Engineer: The target is a DUF4314 domain-containing protein from the Terrabacteria group: MEPFDLNAIEVNVEMDQNDSPVHIVWNDGRVFNIVSRGAVVPCPSKTGPELATVRDVFIAVGHGKTTRRSLICDNGIWSIVSVKK

The starting antibody Fv, with heavy (HC) and light (LC) chains each numbered sequentially, is: VH: QVQLVQSGAEVKKPGASVKVSCKASGYTFTDYYIHWVRQAPGQGLEWVGWIDPDDGGTFYAQKFRGRVTMTRDTSISTAYMELSRLRSDDTAVYYCARIDATDPDKETGFDPWGRGTLVTVSS VL: QAVLTQPPSVSGAPGQRVTISCTGSSSNMGRDNKVHWYQQLPGTAPKLLIYENNKRPSGVPDRFSGSKSGTSASLAITGLQAEDEADYYCQSYDRIIREVVFGGGTQLTVL

A model of the two together, with the target as the first chain:
């Protein structure tokens, strides 16, 4: 069972001109800036035979603080892990 | 204890602008988005947009883009909404309401709301 | 026109149970969307009644409850009281138009 199947939520992701993710738009409309990005790693897809991808991102949550999340792209659909154990 | 106090009623002519204020107290102003929602007489709630008071970032409903500007002054914990080129169908009560911006996993809805500011646009 | 669909009115007698539906689409009422409910008493600002589909803020009595299934949500009010006579709005976020969306509101009459 992939972690994104249990706790992932669907989000919108805004990309810059270099196809790098820069903002995450949460499922309530809040916008979080991505301040750093990990390597893209293939993972099993829920939607077909093509692989999905996952990467760690650190998003700004104000006052110089960041929080780490996993950003998943599966057949063009973006999701993020929003719940911690 | 947590309060959003809005400026008083306004009467404007078509073509004018209005600037409504929303002063926050009892919490950390920069931890919460301020949303603006309006309600025409006898009608439902209509979302206008939001401002993140921490960085001043904004997002406006498509219906209001080009006519609305949202700003804030963190030194007095106050958010503002300015609506320009007013017309009679902009007559409404304009509410501010807050949402927690610090915890991505927490969606608390709008709590609290200001009491509203009536803006009347008539010739 | 409201994005979320609510019945325009419902009614019930004191002590009875009423429900108010709220129907949306996959873009605003899908698996990961949360629905919030507001009570608006006559002449007042809306007040948060239910958040995150089924959670009650402090001070809201447990006779108010919410649920969400598929692309529909429901607000239930049991033990109906005269002071519950108000307008009720559901609210979510639409990921395609990127806007907060409301239902058209439901006027509850206590008979």
């Amino acid at each position: 069972m992939e972690p994104f199947d249990l706790n992932a939520i669907e989000v919108n992701v805004e990309m810059d001109q270099n196809d790098s993710p820069v903002h995450i738009v949460w499922n309530d409309g809040r916008v979080f800036n991505i301040v750093s990005r990990g390597a893209v790693v293939p993972c099993p897809s829920k939607t077909g035979p093509e692989l999905a991808t996952v990467r760690d991102v650190f998003i700004a949550v104000g006052h110089g603080k960041t929080t780490r999340r996993s950003l998943i792209c599966d057949n063009g659909i973006w999701s993020i892990v929003s719940v911690k154990k | 204890q947590v309060q959003l106090v809005q400026s008083g009623a306004e009467v404007k002519k078509p073509g004018a602008s209005v600037k409504v204020s929303c002063k926050a107290s009892g919490y950390t102003f920069t931890d919460y988005y301020i949303h603006w929602v309006r309600q025409a007489p006898g009608q439902g709630l209509e979302w206008v947009g939001w401002i993140d008071p921490d960085d001043g970032g904004t997002f406006y409903a498509q219906k209001f883009r080009g006519r609305v500007t949202m700003t804030r002054d963190t030194s007095i914990s106050t958010a503002y909404m300015e609506l320009s080129r007013l017309r009679s169908d902009d007559t409404a009560v304009y509410y501010c309401a807050r949402i927690d911006a610090t915890d991505p996993d927490k969606e608390t809805g709008f709590d609290p709301w200001g009491r509203g500011t009536l803006v009347t646009v008539s010739s | 026109q409201a994005v979320l669909t609510q019945p325009p009115s419902v009614s019930g007698a004191p002590g009875q149970r009423v429900t108010i539906s709220c129907t949306g689409s996959s873009s605003n009422m899908g698996r990961d969307n949360k629905v919030h409910w507001y009570q608006q008493l006559p002449g007042t600002a809306p007040k948060l009644l239910i958040y995150e589909n089924n959670k009650r803020p402090s001070g809201v009595p447990d006779r108010f409850s919410g649920s969400k299934s598929g692309t529909s949500a429901s607000l239930a009010i049991t033990g109906l009281q005269a002071e519950d006579e108000a307008d009720y709005y559901c609210q979510s976020y639409d990921r395609i138009i990127r806007e907060v969306v409301f239902g058209g509101g439901t006027q509850l009459t206590v008979l």

Analyst: All structures and outcomes here come from computation, not measurement.

Engineer: HC T102S and LC N33R replace residues that graze target V61 and N27, respectively. Would this design outcompete the starting one, our reference?

Analyst: No, it is predicted to lose. No reliable pose emerges, and such faint original contacts don't explain why.

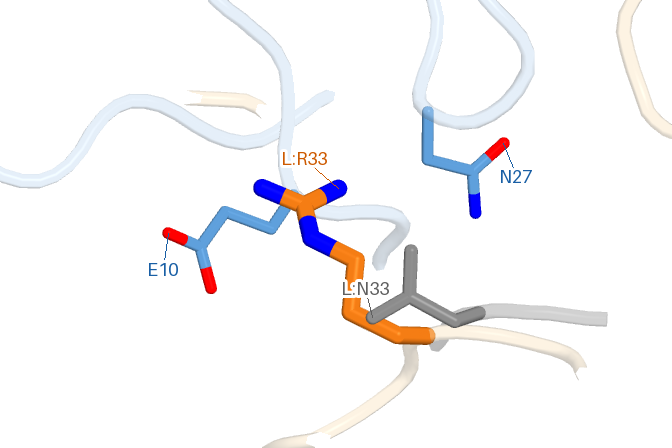
LC N33R beside target E10 and N27, with the old side chain gray, the new one orange and target residues blue. Each close-up shows one of several predicted models, with close polar atoms joined by dashes; a bond that most other predictions lack is treated as absent in the text.

Engineer: HC Y33 rests against target R30 and hydrogen-bonds to V31's backbone. HC E107 hydrogen-bonds to target N27 but presses against the similarly charged D28. Are HC Y33T and E107R expected to increase affinity?

Analyst: No change is expected. Threonine touches target V31, arginine finds no lasting partner, and two backbone hydrogen bonds from CDR-H3 disappear. New contacts from HC D31 and W50, or relief of charge repulsion, may compensate.

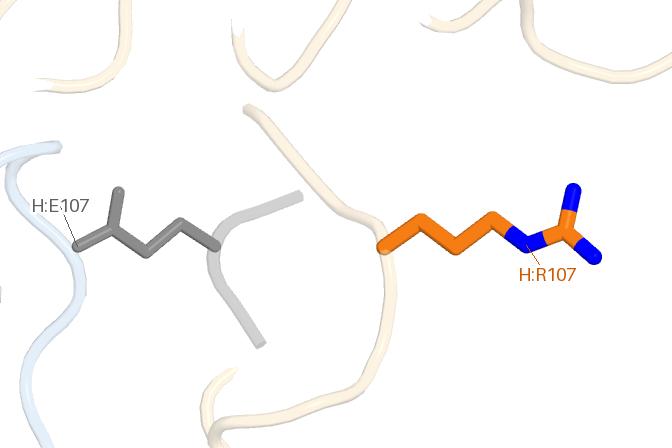
HC E107R, with the old binder laid onto the new pose.

Engineer: HC P104 nestles against target W26, F32 and V61, while LC D32 touches target I9 and hydrogen-bonds to E10 and N27. Can HC P104D with LC D32I be regarded as beneficial?

Analyst: No, the pair is predicted to be severely detrimental, leaving the pose uncertain. Burying a charge in that hydrophobic patch is probably costly, though either replacement could be responsible.

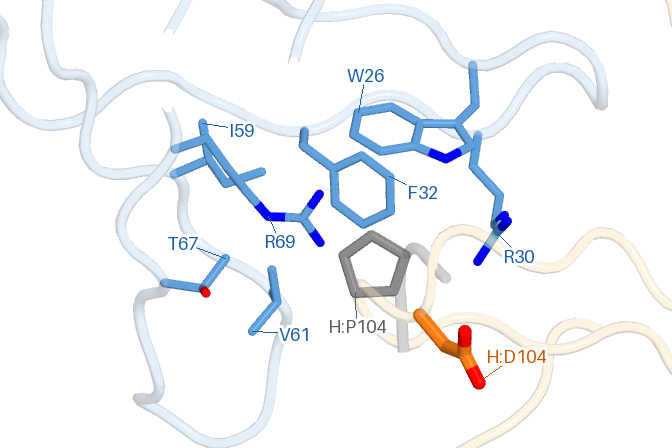
HC P104D among target W26, R30, F32 and V61.

Engineer: LC Y93 lies along target N27, D28 and G29. LC R98 forms a salt bridge with target E14 and touches V25. Is binding worse or better with LC Y93F and R98N?

Analyst: Worse, as modelled, with no dependable pose. Losing the hydroxyl, the salt bridge or both may matter.

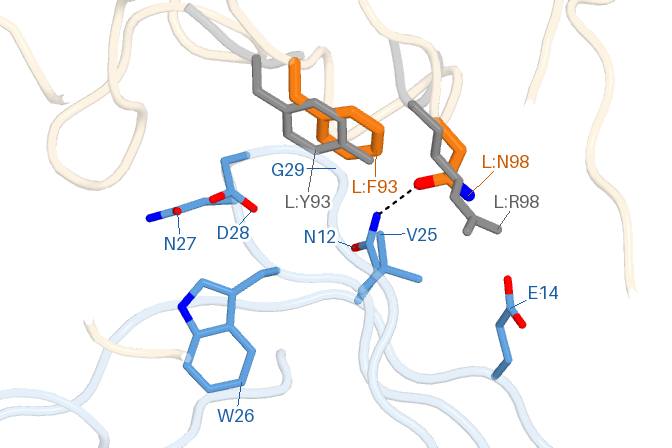
LC Y93F and R98N near target E14, V25, N27, D28 and G29.

Engineer: HC D105 pairs with target R69. Does HC D105A, together with HC Y33R beside target R30 and V31, push affinity up or down?

Analyst: Down, the prediction says, and the placement is unclear. Alanine cannot keep the salt bridge, and arginine might repel target R30, but their effects aren't separated.

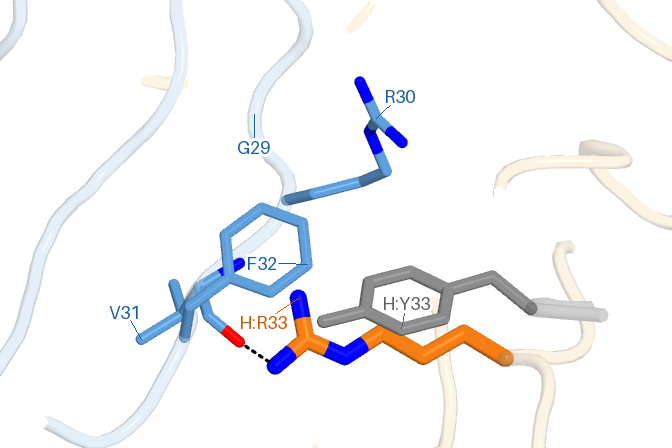
HC Y33R beside target G29, R30, V31 and F32.

Engineer: HC D103 hydrogen-bonds through its backbone to target R30. LC R95 does likewise to target N12 and forms a salt bridge with E10. Would HC D103Y with LC R95L outcompete the reference?

Analyst: No, it is expected to lose. Its contacts are unresolved, but removing the positive charge beside target E10 is one possible cause.

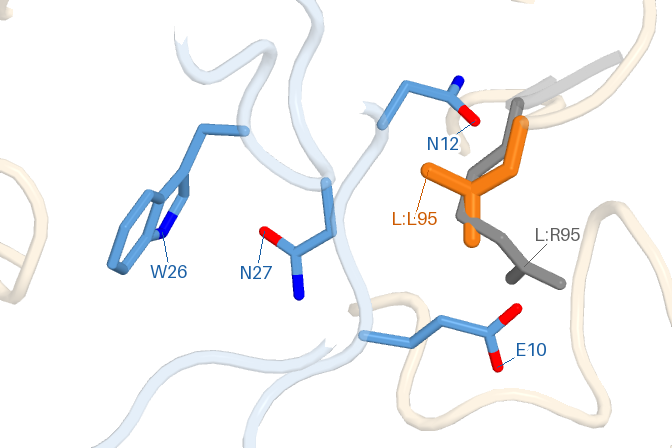
LC R95L near target E10, N12, W26 and N27.

Engineer: HC W50 leans on target V31. Is HC W50Y expected to increase affinity?

Analyst: No, it is expected to stay about level. Tyrosine hydrogen-bonds to the backbone of target G29 instead, apparently an even trade for the packing. The reference stays.

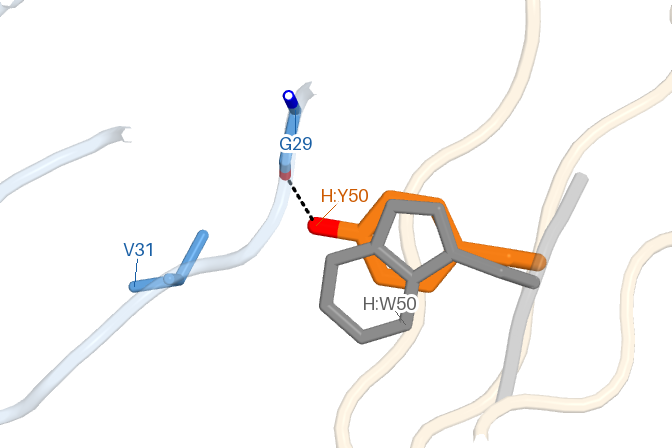
HC W50Y beside target G29 and V31.

Engineer: HC D55 only brushes target N33. Does HC D55H benefit engagement?

Analyst: No, it is predicted to be inconsequential. Histidine makes equally little contact, which suggests a peripheral position.

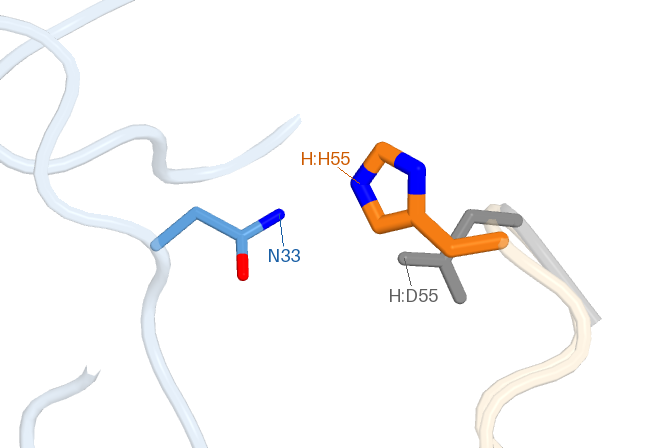
HC D55H near target N33.

Engineer: Returning to the tyrosine against target R30 and V31, is binding worse or better with HC Y33L alone?

Analyst: Predicted binding is worse, and no pose is trustworthy. Leucine lacks the flat ring and hydroxyl that probably suit this spot. Threonine's apparent tolerance here could reflect its smaller, polar side chain or help from HC E107R.

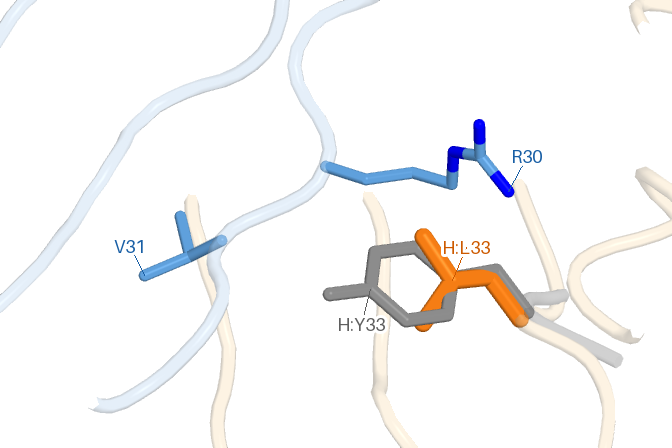
HC Y33L near target R30 and V31, with the variant laid onto the earlier design's pose.

Engineer: HC D105G and LC R98Y replace the salt-bridge partners of target R69 and E14. In your opinion, does affinity go up or down?

Analyst: Down, by prediction, without a settled pose. Lost charge pairing or a floppier loop could explain it, though neither position is tested alone.

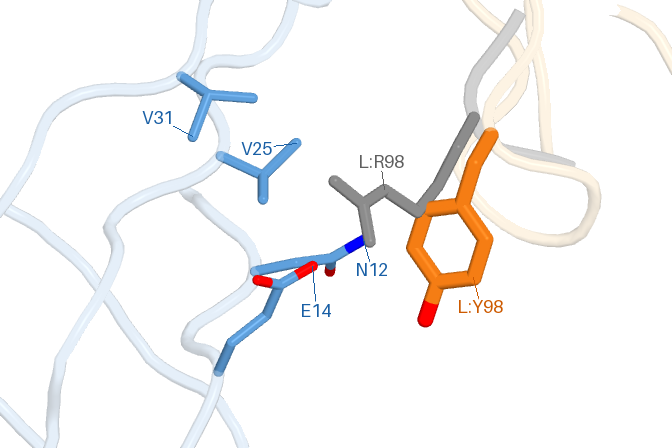
LC R98Y near target N12, E14, V25 and V31.

Engineer: Would LC Y93R, replacing the ring along target N27, D28 and G29, outcompete the reference?

Analyst: No, it is predicted to fall behind, with its contacts in doubt. This turn in the target may prefer a flat ring to a flexible cation, despite the acidic D28.

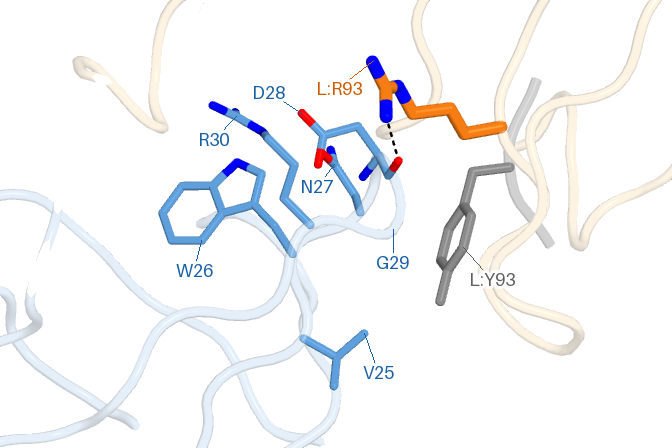
LC Y93R beside target residues V25 through R30.

Engineer: Is HC E107Q expected to increase affinity, given that the glutamate hydrogen-bonds to target N27 and sits against D28?

Analyst: Yes, an increase is expected, and this becomes the reference. Glutamine keeps both contacts without the negative charge, probably relieving repulsion from target D28. Arginine also removes the acid, but keeps neither contact in its design.

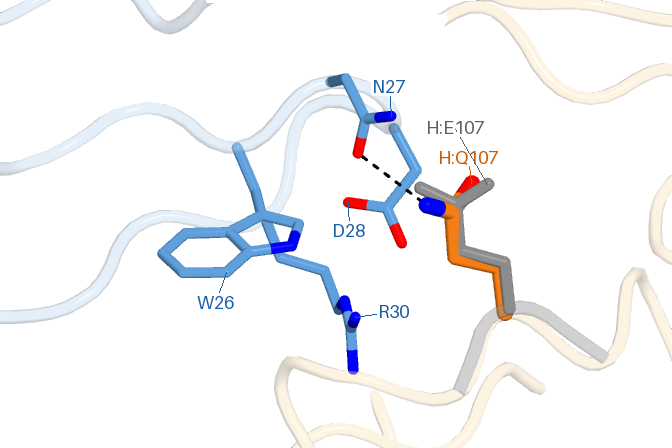
HC E107Q beside target W26, N27, D28 and R30.

Engineer: HC T28 skims target H63, as LC N33 does target N27. Can HC T28V with LC N33Y be considered beneficial?

Analyst: No, the computed effect is negligible, so neither is kept. Tyrosine settles against target N27, apparently to little purpose, and valine remains marginal.

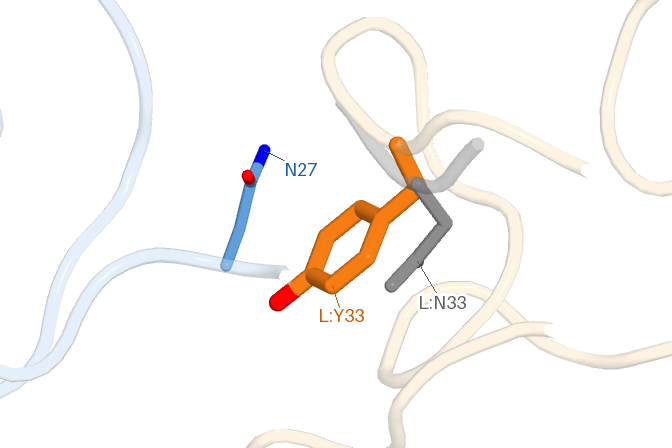
LC N33Y beside target N27.

Engineer: HC K106 hydrogen-bonds through its backbone to target R30. Is binding worse or better with HC K106R?

Analyst: Neither; predicted binding is unchanged, and lysine stays. Arginine keeps the bond, presumably because it needs only the main chain.

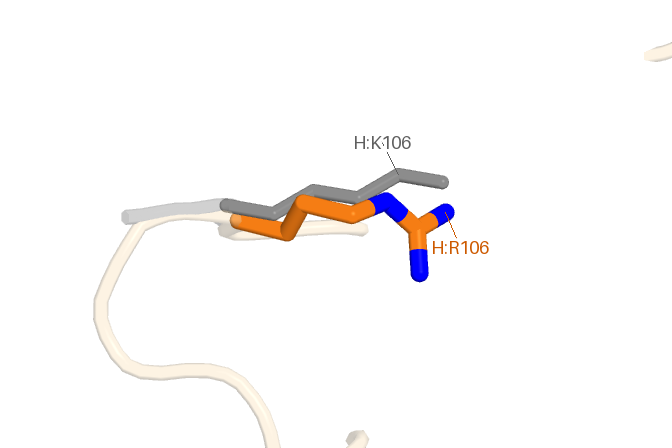
A close-up of HC K106R.

Engineer: HC I99 scarcely reaches target R30, and LC M29 has no persistent target contact. Which way do HC I99Y and LC M29I push affinity?

Analyst: Sharply up in the prediction, and both join the reference. Tyrosine lies against target D28 and R30 and hydrogen-bonds to D28, while LC I29 makes no stable contact. LC R31 trades a hydrogen bond to target A8's backbone for a salt bridge with E10, LC D32 no longer crowds that acid, and LC R98 shifts its packing from target V25 to N12. The tyrosine may fill a gap and the isoleucine may reshape CDR-L1, so neither earns sole credit.

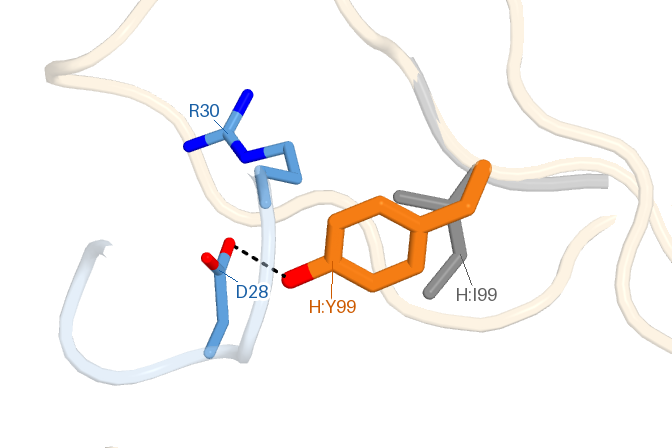
HC I99Y beside target D28 and R30.

Engineer: Would HC T28N, where threonine just reaches target H63, outcompete this reference?

Analyst: Plausibly not; they are modelled as evenly matched. Asparagine likewise only grazes target H63, probably too lightly to matter, and is not kept.

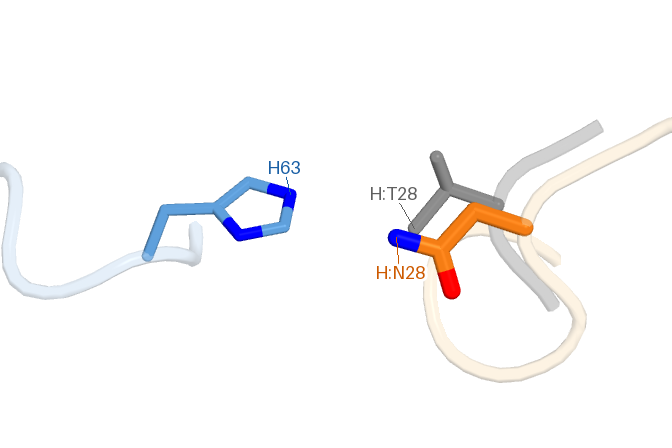
HC T28N near target H63.

Engineer: Which design is best overall?

Analyst: The one carrying HC I99Y, HC E107Q and LC M29I, predicted to bind far better than the start and with a confidently modelled interface: VH: QVQLVQSGAEVKKPGASVKVSCKASGYTFTDYYIHWVRQAPGQGLEWVGWIDPDDGGTFYAQKFRGRVTMTRDTSISTAYMELSRLRSDDTAVYYCARYDATDPDKQTGFDPWGRGTLVTVSS VL: QAVLTQPPSVSGAPGQRVTISCTGSSSNIGRDNKVHWYQQLPGTAPKLLIYENNKRPSGVPDRFSGSKSGTSASLAITGLQAEDEADYYCQSYDRIIREVVFGGGTQLTVL

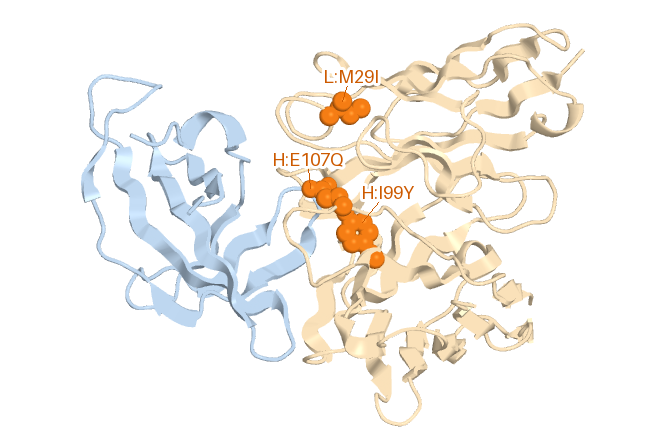
The final complex, with the target pale blue, the binder pale orange and the side chains that differ from the start as orange spheres.

Engineer: What does this target want from a binder?

Analyst: The predictions favor uncharged hydrogen-bonding partners around target N27 and D28: glutamine at HC 107 and tyrosine at HC 99, the latter accompanied by LC I29. They also favor tyrosine over leucine at HC 33, against target R30 and V31, and over arginine at LC 93.

CDR-H3 holds target R30 through its backbone and sets HC P104 against target W26, F32 and V61, where a compact nonpolar residue seems suitable. Opposite charges flank this core, with HC D105 at target R69 and LC R31 and R95 at target E10. LC D32 and R98 also look worth keeping, although the latter's salt bridge is absent from the final model.

Avoid an acid beside target D28. On the less certain evidence of paired replacements, also avoid putting charge into the hydrophobic patch or stripping salt bridges. Expect little from fringe positions such as HC 28 and HC 55.